Engineer: The target is the molybdopterin synthase sulfur carrier subunit from Enterococcus: MKVTVKLFGPLREQITDEAVCILTEKVDRKIILQAMQKAYPLYTKEIASCSTAVDQCFVDEIPVVITAASEIALIPPVSGG

The starting minibinder is: NLLKEIMRELFELILYSLESGGPEAKIMIELFKEAQKAKTVKEKLKIVEKYRKKNKKELKKFDKKLKKIIKNLQKLVESGEDEQ

The two are predicted to dock like this:
Amino acid sequence: MKVTVKLFGPLREQITDEAVCILTEKVDRKIILQAMQKAYPLYTKEIASCSTAVDQCFVDEIPVVITAASEIALIPPVSGG
Amino acid sequence: NLLKEIMRELFELILYSLESGGPEAKIMIELFKEAQKAKTVKEKLKIVEKYRKKNKKELKKFDKKLKKIIKNLQKLVESGEDEQ
Repeated sequence: MKVTVKLFGPLREQITDEAVCILTEKVDRKIILQAMQKAYPLYTKEIASCSTAVDQCFVDEIPVVITAASEIALIPPVSGG
Repeated sequence: NLLKEIMRELFELILYSLESGGPEAKIMIELFKEAQKAKTVKEKLKIVEKYRKKNKKELKKFDKKLKKIIKNLQKLVESGEDEQ
């Protein structure tokens, strides 16, 4: 299904603030990032470093079920120095 | 669901902090990830209090919202809430 993925920080500046990609109904962090890497292969490393959130919850290894209305975000890594 | 609303407000602070580019973004992400993993409302409350106390300077602009979140979590603890 087609879903909208919100981008922040460098990905937002370099690509777009909202991207469209194709995802299955059941997703984890790996699945979301792989779909984004397929859509934007020039940014594979930058995408790989992101955290993923679905409906304002971080998603890592435990999968969640999504719909076309789900809010998906890539959260860039941040360094505090 | 009051807990869900509180966690949504906390997540929104992450999004705001990403716009500023300062040290608050890292702190808020760590806070949220730890709070999300906690199994009880009481543990979530302790986590938010810990980060606010430890990072007062970095979280200064969010202090009012963090106080509100803490107050609402305290209300859930007092009501006997044991579910996330």

Analyst: Every structure and change in binding here is a prediction, not a measurement.

Engineer: In binder helix 1, F11 rests against target A53, Q56 and F58, while K26 in helix 2 lies on target V78. What is predicted for F11T with K26V?

Analyst: Decline, and a large one. The mutant has no reliable bound position. Threonine probably cannot cover the surface the ring does, though K26V may share the blame.

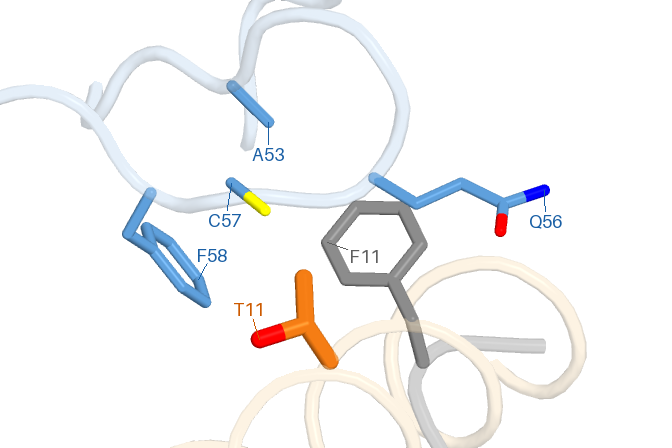
F11T beside target A53, Q56, C57 and F58, with the old side chain gray, the new one orange and target residues blue. Only one of the repeated predictions is pictured each time, with dashes for its possible hydrogen bonds; the description keeps to bonds found in a majority of the models.

Engineer: Binder E12 in helix 1 grazes target Q56, and binder K26 meets target V78. Does E12W with K26E make a better binder?

Analyst: No, it is predicted to make a worse one. The tryptophan finds no lasting contact, and the glutamate still touches target V78. An unused hydrophobic ring or the charge reversal could be responsible.

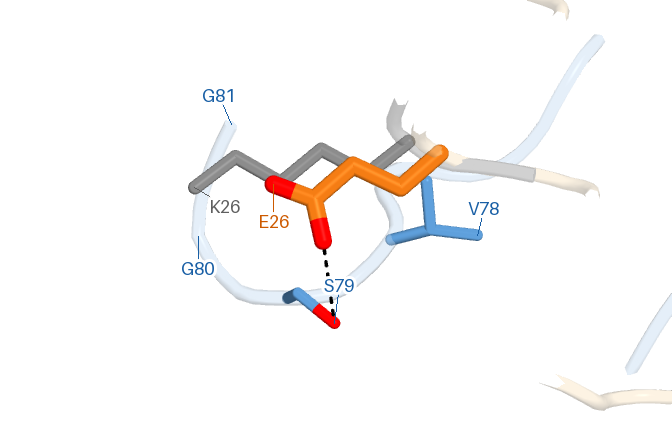
K26E beside target V78, S79, G80 and G81.

Engineer: Binder F11 touches target A53, Q56 and F58. In helix 2, binder K33 hydrogen-bonds to target S51 and leans on F58. How would F11W with K33R change the interaction?

Analyst: It is predicted to strengthen it, so this mutant becomes the current lead. Both positions keep their partners, while the tryptophan also reaches target I75 and the arginine adds a salt bridge to target D60. Binder I14 eases off target F58. The broader ring and the charge pair may both help.

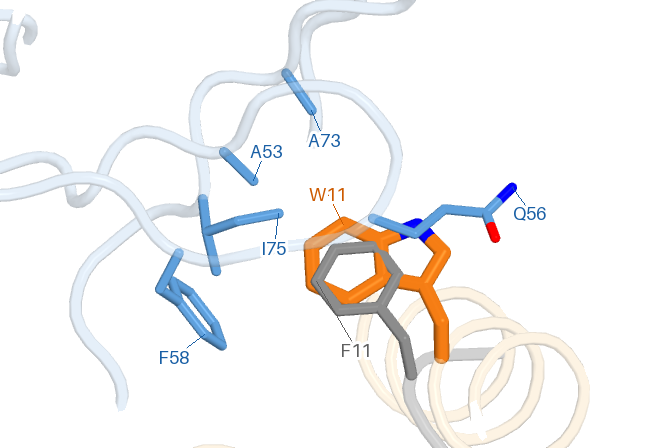
F11W among target A53, Q56, F58, A73 and I75.

Engineer: In the current lead's helix 1, R8 brushes target Q56 and E19 forms a salt bridge with target R12. What is the forecast for R8L with E19K?

Analyst: Decline. The leucine settles against target Q56, but the lysine hardly meets target R12. Replacing an attractive pair with two positive charges is a likely cost.

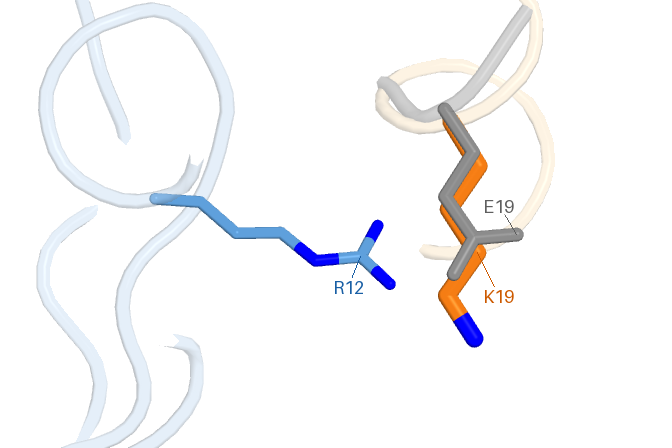
E19K beside target R12.

Engineer: Also in binder helix 1, I14 skims target F58 and L15 sits against target F8. Does I14T with L15Y improve the binder?

Analyst: No, predicted binding is far worse. The threonine has no stable contact, and the tyrosine touches target K6 and F8. Binder I29 gains target I75, but binder W11, L18 and A25 lose target I75, P76 and V78, respectively. The bulkier ring may disturb the neighboring packing.

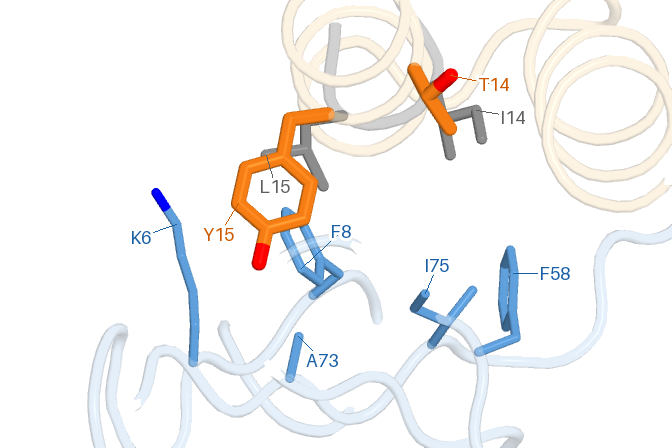
L15Y and I14T with target K6, F8, F58, A73 and I75.

Engineer: Binder L18 in helix 1 contacts target F8, I75 and P76. Binder E19 pairs with target R12, and binder K26 meets target V78 and S79. Binder Q36 in helix 2 lies against target C57 and F58, hydrogen-bonding to the latter's backbone. How would L18V, E19L, K26E and Q36S change binding?

Analyst: They are expected to weaken it greatly. On the target, the valine loses I75, the glutamate loses S79, and the serine only grazes Q56. The leucine touches target F8 and R12 without a salt bridge. Shorter side chains and lost polar bonds probably add up.

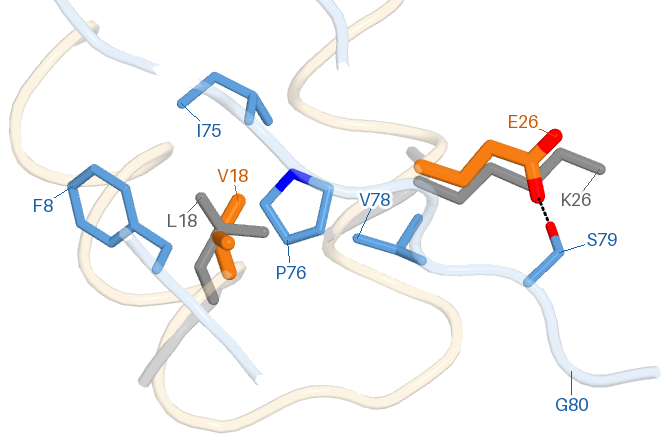
L18V and K26E with target F8, I75, P76, V78 and S79.

Engineer: Binder K26 touches target V78 and S79, and binder F32, also in helix 2, touches target Q56 and F58. What effect is predicted for K26R with F32M?

Analyst: None. Binding comes out about the same, so the current lead stays. The arginine keeps target V78 and the methionine keeps target F58, suggesting that the two dropped contacts matter little.

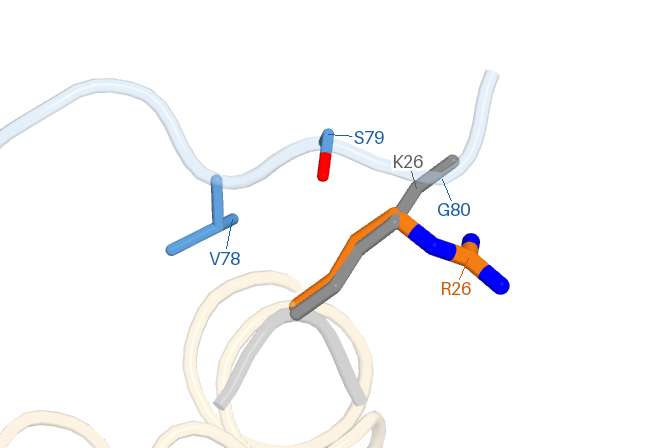
K26R beside target V78, S79 and G80.

Engineer: Binder R8 grazes target Q56, and binder F32 covers target Q56 and F58. Binder R33 engages target S51, F58 and D60, and binder Q36 holds target C57 and F58. Do R8F, F32D, R33K and Q36E make a better binder?

Analyst: No, a far worse one by prediction, with no dependable docking arrangement. Two new acids near target F58 and D60 could be unfavorable, but there are no trustworthy contacts to confirm that.

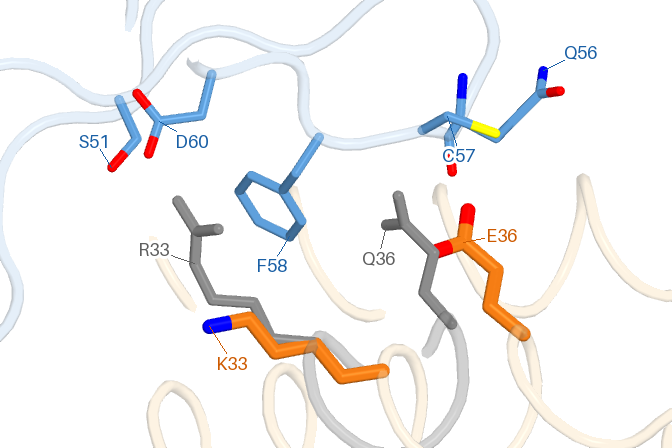
R33K and Q36E with target S51, Q56, C57, F58 and D60.

Engineer: Binder R8, R33 and Q36 start with those same partners, and binder L18 rests on target F8, I75 and P76. How would R8Q, L18I, R33M and Q36H alter the interaction?

Analyst: They would sharply weaken it in the prediction, which again settles on no clear complex. Methionine cannot supply arginine's salt bridge, a plausible cost, though no mutation is isolated here.

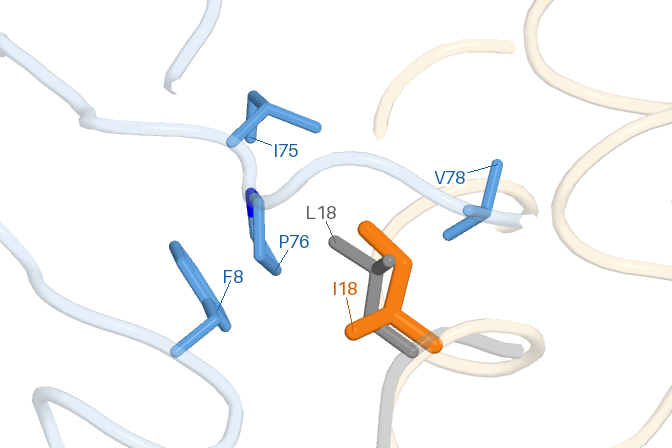
L18I, with the mutant laid onto the earlier design's pose, near target F8, I75, P76 and V78.

Engineer: Binder E19 pairs with target R12, binder K26 touches target V78 and S79, and binder R33 and Q36 make their polar bonds around target F58. What verdict describes E19K, K26R, R33E and Q36M?

Analyst: Decline is the prediction. On the target, the lysine touches F8, the arginine V78 and the glutamate F58, while the methionine has no regular partner. Binder W11, L18 and A25 each shed a contact too. Losing both salt bridges and both hydrogen bonds probably contributes.

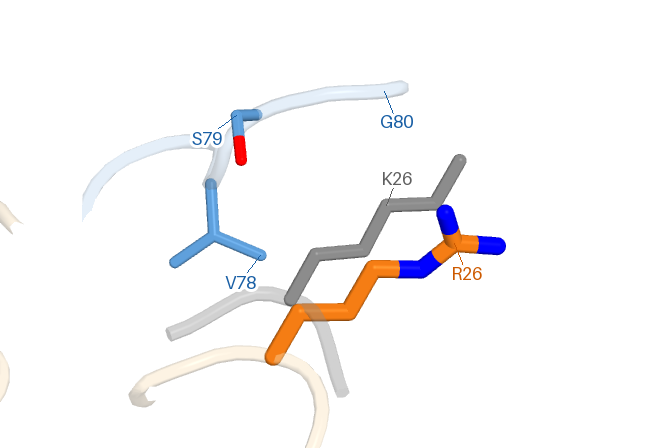
K26R near target V78, S79 and G80.

Engineer: Binder K26 lies along target V78 and S79, and binder F32 along target Q56 and F58. Does K26N with F32S make the binder better?

Analyst: No, it is computed to be worse. The serine scarcely reaches target F58. Yet the asparagine touches target V78 and hydrogen-bonds to its backbone, binder Q36 bonds to the backbone of target Q56, and binder I14 and I29 gain packing. The contacts don't readily explain this loss.

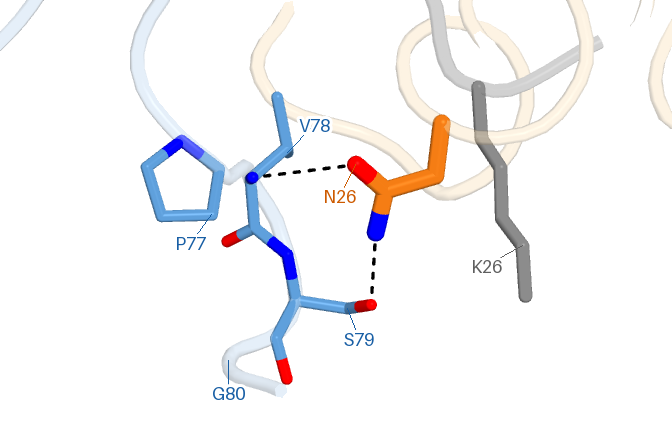
K26N beside target P77, V78, S79 and G80.

Engineer: Binder E19 bridges to target R12, and binder R33 to target D60 while also engaging S51 and F58. What would E19V with R33Y do to the interaction?

Analyst: It is predicted to weaken it severely. The valine meets target F8 and the tyrosine target F58, but both salt bridges and the hydrogen bond to target S51 disappear. Nonpolar contact seems a poor substitute for them.

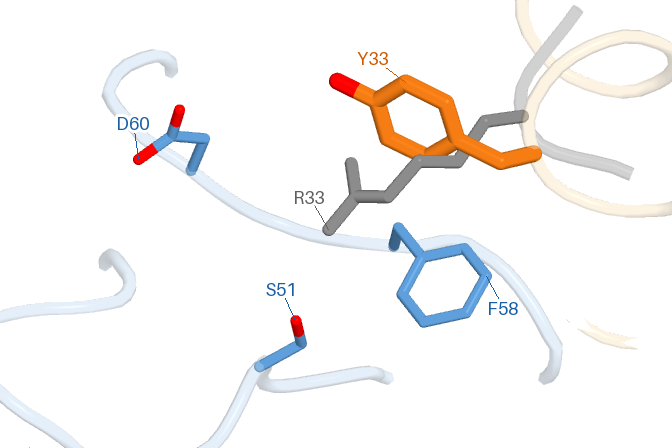
R33Y beside target S51, F58 and D60.

Engineer: Binder F32 contacts target Q56 and F58. Binder P23 in helix 2, I69 in helix 4 and E83 in a loop have no consistent target partners. What is expected of P23K, F32G, I69V and E83P?

Analyst: Improvement. All four carry forward into the current lead. The lysine reaches target G80, the glycine just brushes target F58, and the other two still lack partners. Binder R8 gains a salt bridge to target E71 and binder I29 gains target I75, while binder L18 loses target P76. Removing the ring may let the helices settle differently, but no one mutation can take the credit.

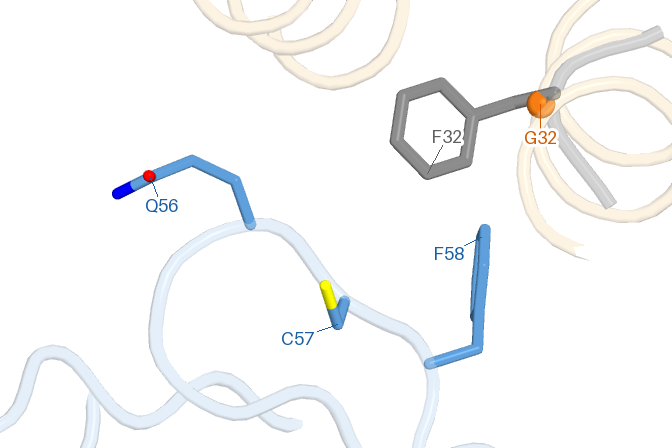
F32G beside target Q56, C57 and F58.

Engineer: Binder W11 covers target A53, Q56, F58 and I75, and binder R33 holds target S51, F58 and D60. Binder I14 and helix 3's V48 lack stable target contacts. Do W11F, I14V, R33K and V48I improve binding?

Analyst: No, modelled binding is weaker. The phenylalanine keeps all four partners, the valine grazes target F58, and the isoleucine finds no partner. The lysine loses target D60. Binder L15 gains target I75, but binder I29 loses target F58 and V78. The missing salt bridge and looser helix 2 packing are likely costs.

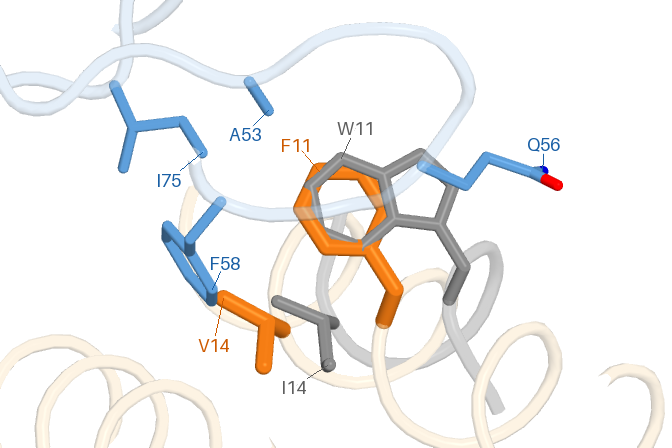
W11F and I14V with target A53, Q56, F58 and I75.

Engineer: Binder R8 pairs with target E71, binder L18 touches target F8 and I75, binder G32 skims target F58, and binder R33 engages target S51, F58 and D60. How would R8L, L18K, G32V and R33W change the interaction?

Analyst: They are predicted to weaken it greatly, and the binder docks differently. On the target, the leucine brushes G9 and P10, the lysine meets F58, the valine F8, and the tryptophan K6, F8, D17 and E18. Putting a charge into a hydrophobic patch while removing two salt bridges probably undermines the earlier arrangement.

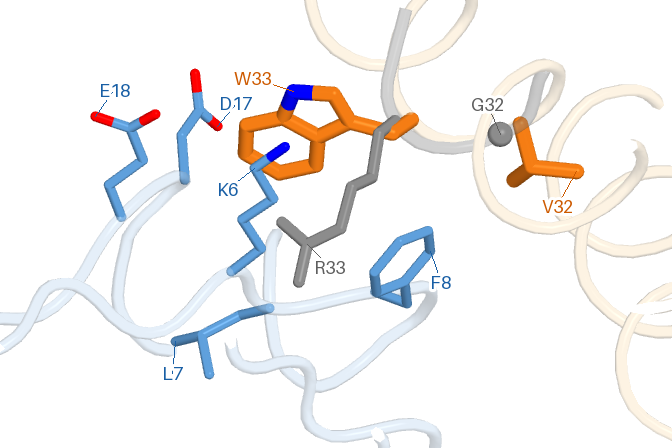
R33W and G32V, with the old binder laid onto the new pose, near target K6, L7, F8, D17 and E18.

Engineer: Binder I29 in helix 2 spans target F58, I75 and V78, and binder R33 contacts target S51, F58 and D60. What is the prediction for I29V with R33K?

Analyst: Decline. The valine loses target I75, and the lysine keeps target S51 and F58 but loses D60. Binder R8's bridge to target E71 also goes. Both replacements are smaller, so reach may matter.

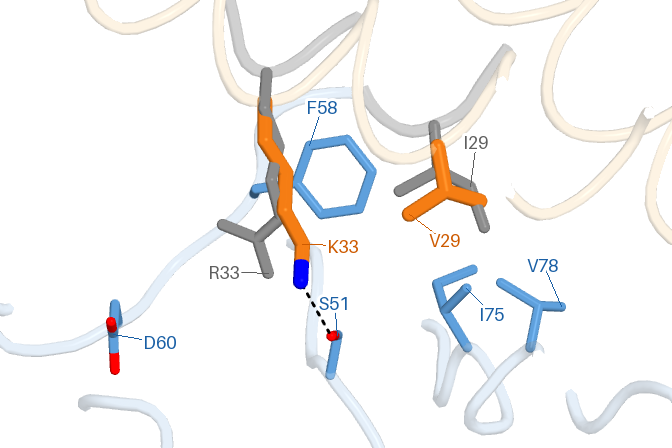
I29V and R33K with target S51, F58, D60, I75 and V78.

Engineer: Binder E5 in helix 1 and F62 in helix 4 make no sustained target contact. Does E5P with F62L make a better binder?

Analyst: Yes, it is predicted to, and this mutant becomes the current lead. Neither new residue holds onto the target, so the contacts don't explain the gain. An effect on the binder's own fold is possible.

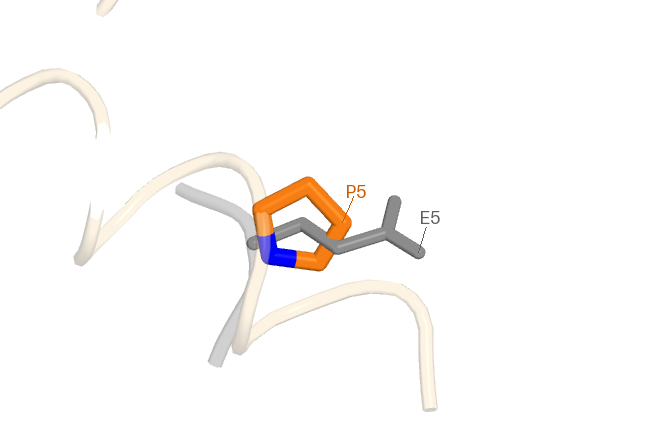
E5P, with no target residue close enough to be drawn.

Engineer: Which design is best overall?

Analyst: That one, which is predicted to bind far better than the start and has a confidently modelled interface. It carries E5P, F11W, P23K, F32G, K33R, F62L, I69V and E83P: NLLKPIMRELWELILYSLESGGKEAKIMIELGREAQKAKTVKEKLKIVEKYRKKNKKELKKLDKKLKKVIKNLQKLVESGEDPQ

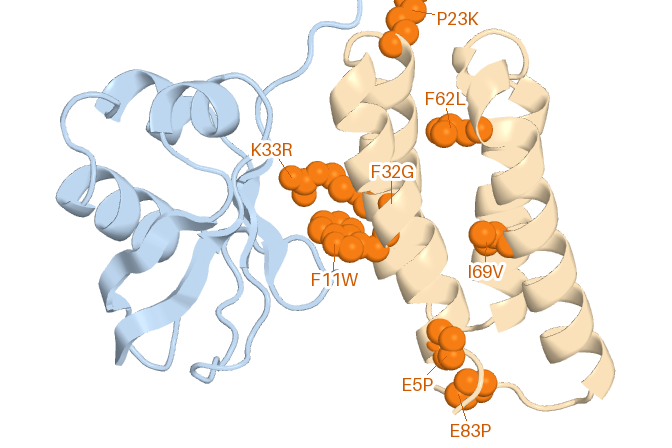
The whole final complex, with the target pale blue, the binder pale orange and side chains that differ from the start as orange spheres.

Engineer: What does this target want from a binder?

Analyst: The predictions favor a hydrophobic face across helices 1 and 2. A large aromatic, binder W11, covers target A53, Q56 and F58. Binder leucines 15 and 18 meet target F8, with L18 also reaching target I75. Binder I29 spans target F58 and I75, and binder A25 and K26 rest on target V78.

Around that face, they favor long polar side chains: binder R33 for target S51 and D60, binder Q36 for the backbone of target F58, and binder R8 for target E71. Binder position 26 appears to accept lysine or arginine, and position 32 needs no ring. Every mutant replacing binder E19 fares worse, although its bridge to target R12 is not among the final contacts.

Because the mutations come in groups, these preferences are inferences. The predictions argue against shrinking binder positions 11, 18 or 29, adding bulk at 15, placing a charge at 18, or trading the salt bridges and hydrogen bonds for hydrophobic contact alone.